Biochemist: The target is a TfoX/Sxy family protein from Actinomycetota: MTAQTPQEALARRIRRVLAGRQTREVSMFGGLSFMVDESLAVAARRDGSLLVRVDPAERDEVMQRPGAGPALMKSGRAMGDGWLAVAPDAVVDDDAVGFWVDVGLAARPQ

The starting nanobody, numbered sequentially like the target, is: EVQLVESGGGVVQPGGSLRLSCVASRITVSGNSMAWYRQTPGNQRDWLATIYRGGTLGYADSVKGRFTVSRDNAKNTVYLQMNSLRPEDTALYYCRDKNNNYWGQGTLVTVSS

In silico complex, binder last:
């Protein structure tokens, strides 16, 4: 069996968590974005980290979870209060991925 | 479609307590992230608390230490226990299924002397 990349392994977990929903996957800038209702919920980054859209009202609360931190652009600048990133070792199981996918789904406008 | 029905609102004196309930249908409360919001006239809904599908709890600073969110999976119900209530807690309280973006109709809480 061929070993998966960290990104491929994360994408498989995301697909399992999103099973049963209509979703669309979009590759851009080396990342694989998961679109739900034509809005980005999460993206699997090349290094195996997870990019998550977040409701700014909840950001500080969910940032307390292990592995969560500011989402950075390639330039190193922060993406803003609507985004966070989760380290690869904090998204290695379906329960962890499920939590973060829920965060991304809930970030859609009311 | 998902239905969320809030209850337990009422009139209470400052310092009092109320427990709100949100009964869900067509989803399981354990399989979704469920949240409470409140709204006063002329304002947007304010996030108060979330119980995430894995059981983790989150609270807005304005209610931390006074409000507790919980669930009873057997009754498919989410609760908001509100203690040390103040006049500024007077609002229409909504339950939300964050995964599917459904809202209840709300239950009114009035805190006054």
């Amino acid at each position: 069996m061929t070993a998966q990349t960290p990104q491929e392994a994360l994408a498989r977990r995301i697909r399992r968590v999103l099973a049963g929903r209509q979703t669309r996957e979009v590759s851009m800038f080396g990342g694989l974005s998961f679109m739900v209702d034509e809005s980005l919920a999460v993206a699997a980054r090349r290094d195996g980290s997870l990019l998550v859209r977040v409701d700014p009202a909840e950001r500080d609360e969910v940032m307390q979870r292990p592995g969560a931190g500011p989402a950075l652009m390639k330039s190193g600048r922060a993406m803003g209060d609507g985004w966070l990133a989760v380290a690869p070792d904090a998204v290695v199981d379906d329960d962890a991925v499920g939590f973060w996918v829920d965060v991304g789904l809930a970030a859609r406008p009311q | 479609e998902v239905q969320l029905v809030e209850s337990g609102g009422g009139v209470v004196q400052p310092g009092g307590s109320l427990r709100l309930s949100c009964v869900a249908s067509r989803i399981t409360v354990s399989g979704n992230s469920m949240a409470w919001y409140r709204q006063t006239p002329g304002n947007q809904r304010d996030w108060l608390a979330t119980i995430y599908r894995g059981g983790t709890l989150g609270y807005a600073d304005s209610v931390k230490g006074r409000f507790t969110v919980s669930r009873d999976n057997a009754k498919n119900t989410v609760y908001l226990q509100m203690n040390s209530l103040r006049p500024e807690d007077t609002a229409l309280y909504y339950c939300r299924d964050k995964n599917n973006n459904y809202w209840g109709q709300g239950t009114l809480v009035t805190v006054s002397s």

Structural biologist: None of these binders has been made or assayed, so every structure and binding effect is a prediction.

Biochemist: What does K98R do in the binder's CDR3?

Structural biologist: The lysine forms a salt bridge with target E58 and rests against A106. The substitution is strongly favored by the calculation and becomes the current lead. Arginine keeps both contacts and adds a backbone hydrogen bond to target R108, while binder R96 and R45 now pack against target A106 and Q110. Its longer reach probably seats the loop better.

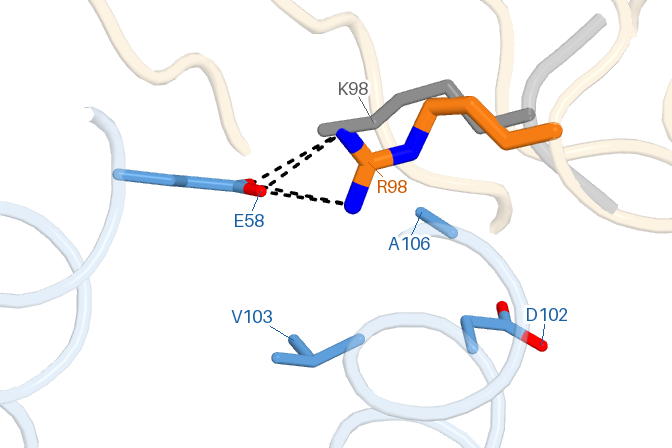
K98R near target E58, D102 and A106, with the old side chain gray, the new one orange and target residues blue. These views use one predicted model apiece and draw its polar contacts as dashes; the text goes by what most predictions agree on, which may be fewer bonds.

Biochemist: How about Y59N/N101E?

Structural biologist: Binder Y59, in CDR2, grazes target E61, and N101, in CDR3, lies against target R108. The pair is predicted to bind much worse. No reliable pose emerges, so neither substitution can be singled out.

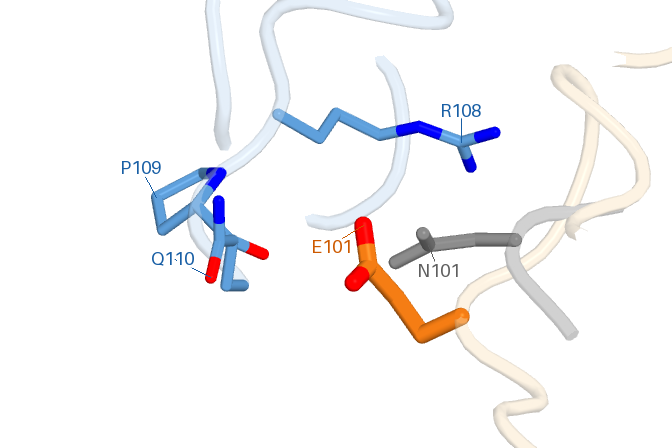
N101E beside target R108, P109 and Q110.

Biochemist: And R53Y/R98D?

Structural biologist: These binder arginines form salt bridges, R53 in CDR2 with target D102 and R98 with target E58. The calculation heavily disfavors the candidate and cannot place it with confidence. Both positive charges are gone, and aspartate would plausibly repel E58.

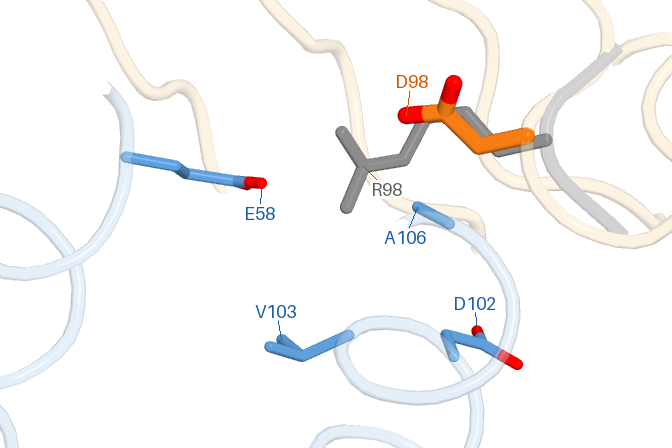
R98D with target E58, D102 and A106.

Biochemist: What happens with N99E/N101E?

Structural biologist: Binder N99, in CDR3, makes backbone hydrogen bonds with target R21 and R108 and also bonds to D102, while N101 leans on R108. Binding is predicted to be worse. The nanobody adopts a different pose, where its E99 pairs with target R65 and its E101 finds no lasting partner. The new salt bridge apparently does not repay the loss of the earlier arrangement.

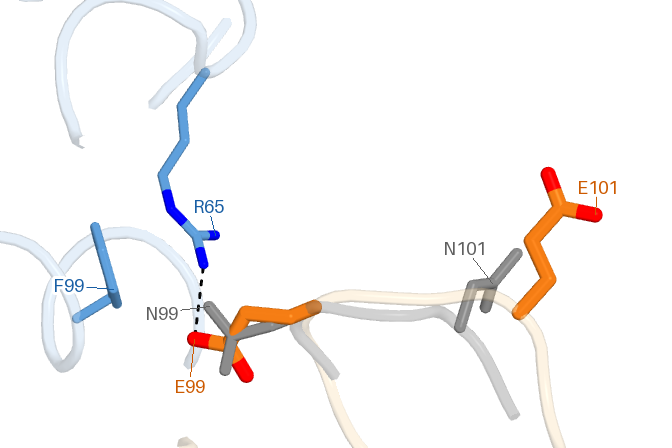
N99E/N101E with target R65 and F99.

Biochemist: Where does L57K/N101E come out?

Structural biologist: Binder L57, in CDR2, only brushes target E61, and N101 contacts target R108. Together the substitutions are predicted to impair binding severely. Although each introduces a charge opposite to its target neighbor, there is no trustworthy pose to explain the result.

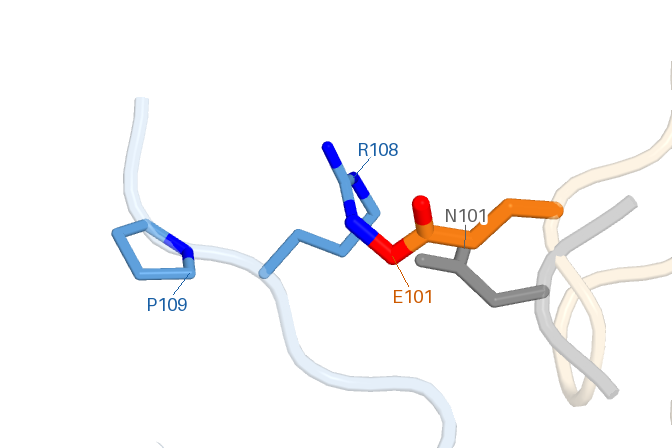
N101E next to target R108 and P109.

Biochemist: What about G58A/N99T?

Structural biologist: Binder G58, in CDR2, skims target E61, and N99 bonds to target R21, D102 and R108. This candidate is strongly disfavored by the calculation. Alanine still hardly reaches E61, and threonine keeps only the backbone bond to R108. The binder's framework R45 also releases target Q110. These losses may outweigh new CDR2 packing on target F99 and V103.

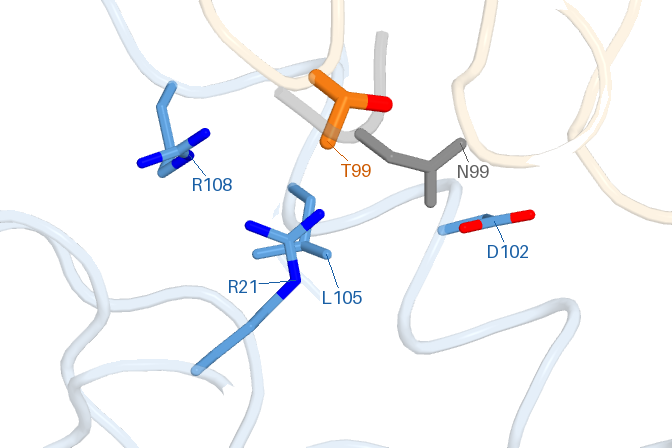
N99T among target R21, D102 and R108.

Biochemist: How does Y52T fare alone?

Structural biologist: This CDR2 tyrosine hydrogen-bonds to target E58 and packs against target F99. Replacing it is predicted to impair binding greatly, and no dependable pose remains. Threonine has a hydroxyl too, but presumably lacks the reach and aromatic surface to serve both partners.

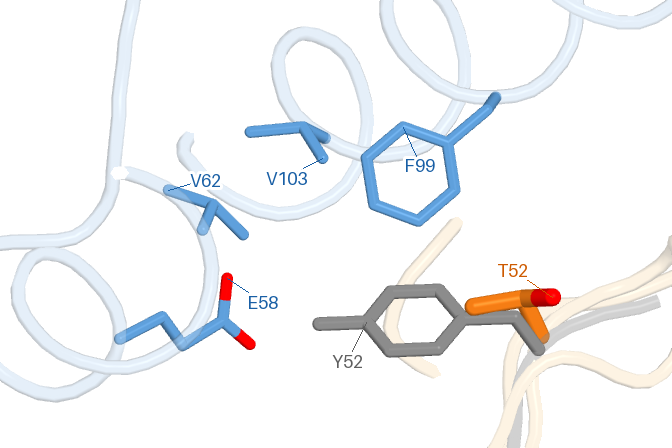
Y52T with target E58, V62 and F99.

Biochemist: And N99Q/N101E?

Structural biologist: Binder N99 links target R21, D102 and R108, with N101 also against R108. The prediction is for far worse binding, with no settled pose. Glutamine merely lengthens the amide side chain, but its effect cannot be separated from that of N101E.

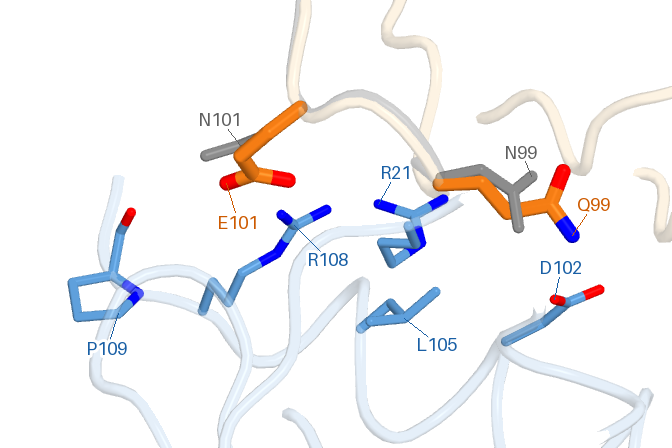
N99Q/N101E near target R21, D102 and R108.

Biochemist: What does N99E do by itself?

Structural biologist: It replaces the same asparagine between target R21, D102 and R108, and is heavily disfavored by the calculation. Glutamate forms salt bridges with both arginines, but the pose shifts, its bonds to R21 through the backbone and to D102 disappear, and binder R45 loses target Q110. The charge pairing seems to cost the surrounding fit. N99E/N101E suffers less, so N101E is not necessarily harmful in every setting.

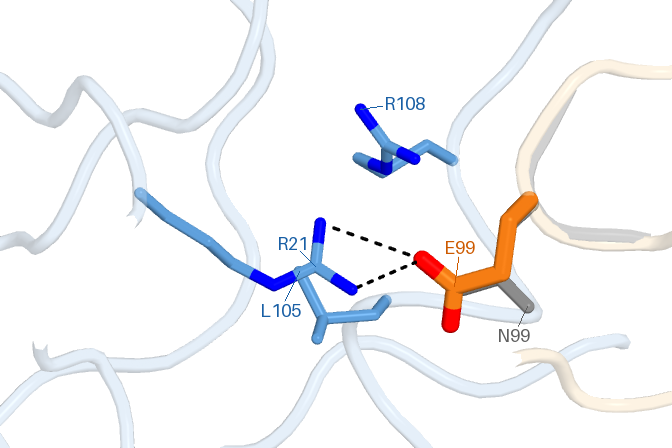
N99E with target R21, L105 and R108.

Biochemist: And the shorter acid, N99D?

Structural biologist: Here the asparagine bonded to target R21, D102 and R108 changes charge while keeping its shape. It is predicted to bind worse, though less drastically than N99E. Aspartate only grazes target R21, L105, A106 and R108, and the shifted pose again separates binder R45 from target Q110. Repulsion from D102 may contribute with both acids.

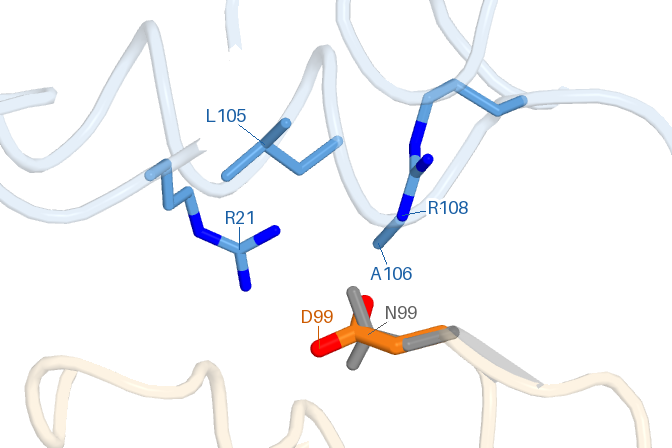
N99D with target R21, L105, A106 and R108.

Biochemist: What of L57F/R98K?

Structural biologist: Binder L57 is at the fringe of target E61, while R98 engages target E58, A106 and R108. The calculation disfavors this by a wide margin. Phenylalanine stays peripheral, lysine lacks the backbone bond to R108, and binder R45 lets go of target Q110. That largely undoes the gains of K98R, which points toward the lysine, although L57F could contribute.

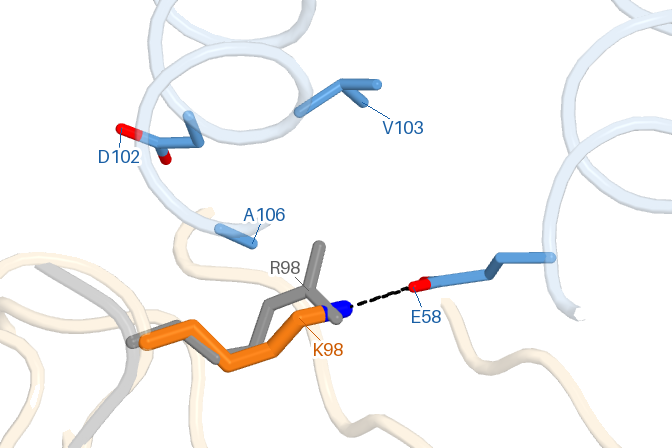
R98K facing target E58, D102 and A106.

Biochemist: How does V29I/R53T do?

Structural biologist: Binder V29, in CDR1, has no consistent target contact, and R53 forms a salt bridge with target D102. The pair is predicted to improve binding and becomes the current lead. Neither new residue holds steady contact. Instead, binder R98 gains a salt bridge to D102 and binder S33 hydrogen-bonds to it, while N99 loses its bonds to target D102 and R108. Removing R53 may free D102 for better placed partners, but I cannot divide the credit between the substitutions.

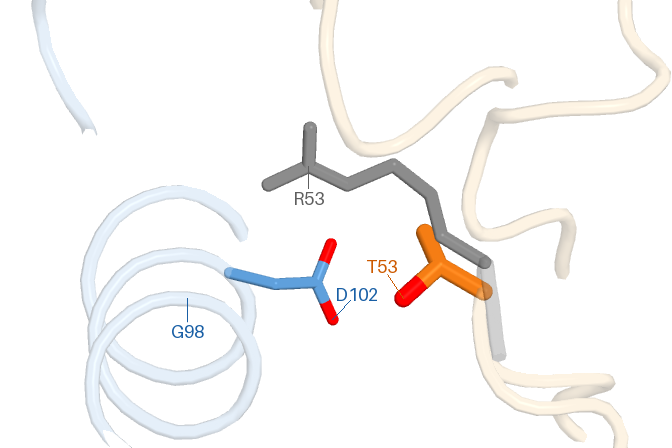
R53T near target G98 and D102.

Biochemist: What about Y52D/R96A?

Structural biologist: Binder Y52 bonds to target E58 and covers V62 and F99. R96, in CDR3, packs on target A106 and hydrogen-bonds to its backbone. The candidate is predicted to bind far worse and has no credible pose. Two large contacting side chains are removed, and aspartate probably suits neither E58 nor the hydrophobic patch.

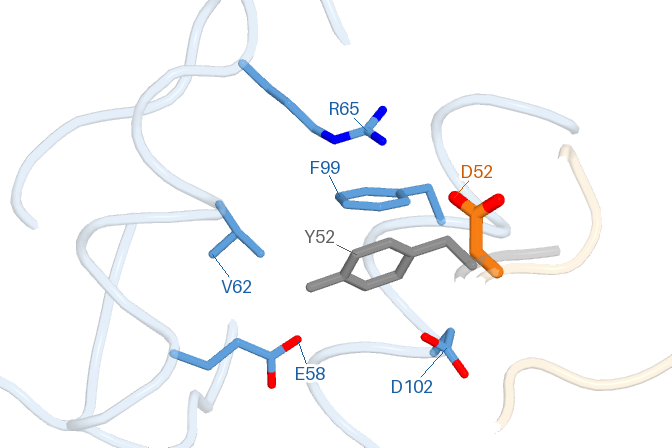
Y52D with target E58, V62 and F99.

Biochemist: And L57Y/N99G?

Structural biologist: Binder L57 lightly touches target E61, and N99 now has just its backbone bond to target R21. The calculation favors this candidate, which becomes the current lead. Tyrosine remains marginal, glycine makes backbone bonds with both target R21 and R108, and binder Y52 adds packing against target E58. Having no side chain may let the loop fit between the arginines, though glycine's contribution is not isolated.

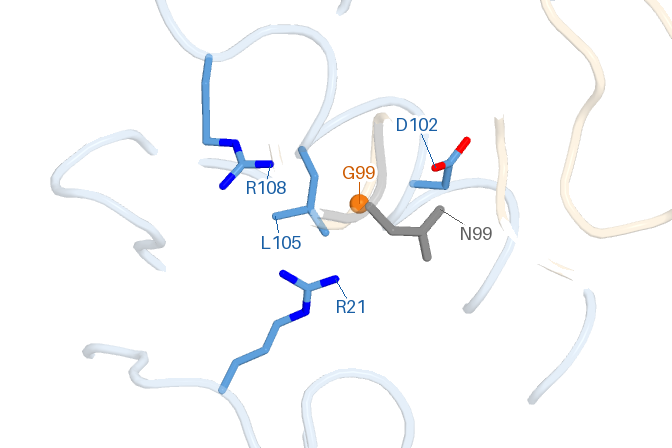
N99G among target R21, D102 and R108.

Biochemist: What comes of S33L/R96S?

Structural biologist: Binder S33, in CDR1, hydrogen-bonds to target D102, and R96 holds target A106 despite lying near the like-charged R108. A large impairment of binding is predicted. Leucine packs against D102 and A106 but cannot replace the hydroxyl, and S96 has no stable contact. The pose moves, costing binder R45 its packing on target Q110 and binder Y52 its packing on target E58 and V62. Added bulk, the lost arginine or both could be responsible.

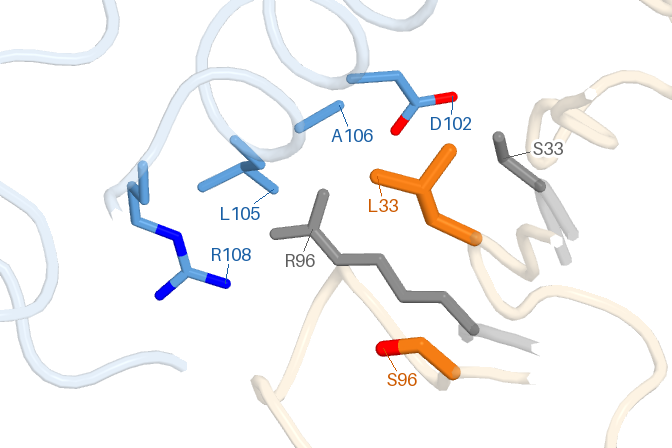
S33L/R96S with target D102, A106 and R108.

Biochemist: How about G58H/R98K?

Structural biologist: Binder G58 is in faint contact with target E61, while R98 bridges target E58 and D102 and contacts A106 and R108. The calculation strongly disfavors the pair and finds no convincing pose. Lysine may span two acids less readily than arginine, and histidine may crowd CDR2.

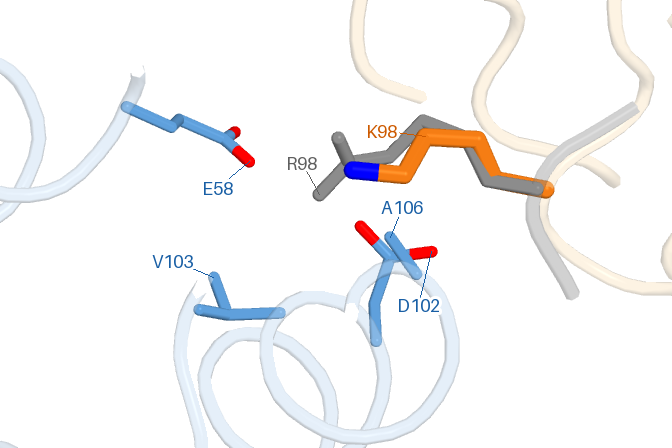
R98K beside target E58, D102 and A106.

Biochemist: Which design is best overall?

Structural biologist: The one carrying V29I/R53T/L57Y/K98R/N99G, which has a confidently modelled interface and is predicted to bind much better than the start: EVQLVESGGGVVQPGGSLRLSCVASRITISGNSMAWYRQTPGNQRDWLATIYTGGTYGYADSVKGRFTVSRDNAKNTVYLQMNSLRPEDTALYYCRDRGNNYWGQGTLVTVSS

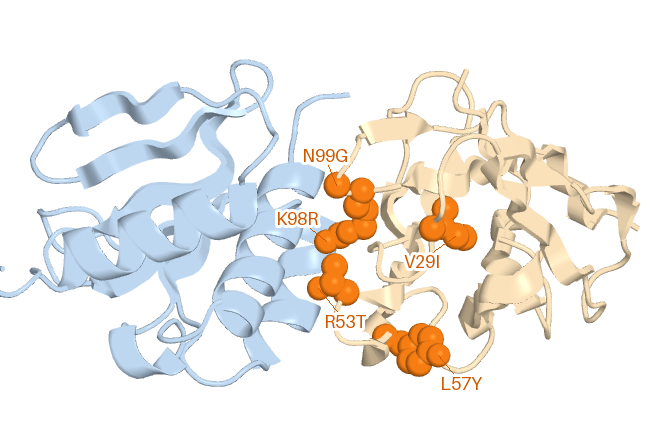
The whole final complex, with the target pale blue, the binder pale orange and side chains that differ from the start as orange spheres.

Biochemist: So what does this target want from a binder?

Structural biologist: The predictions favor arginine at binder position 98, spanning target E58 and D102, and tyrosine at 52, bonding to E58 while covering target V62 and F99. Glycine fits at binder 99, where backbone bonds reach target R21 and R108. Evidence from paired substitutions supports keeping the small hydroxyl of binder S33 for target D102 and the long side chain of binder R96 for target A106. In the modelled framework, W47 lies against target A57, E58 and E61, K64 pairs with E61, and R45 holds Q110.

The predictions argue against shrinking binder Y52, shortening R98 or placing an acid at binder 99. They give no encouragement to enlarging binder G58 or using glutamate at 101, though neither is changed alone. A salt bridge seems worthwhile here only when it preserves the surrounding contacts.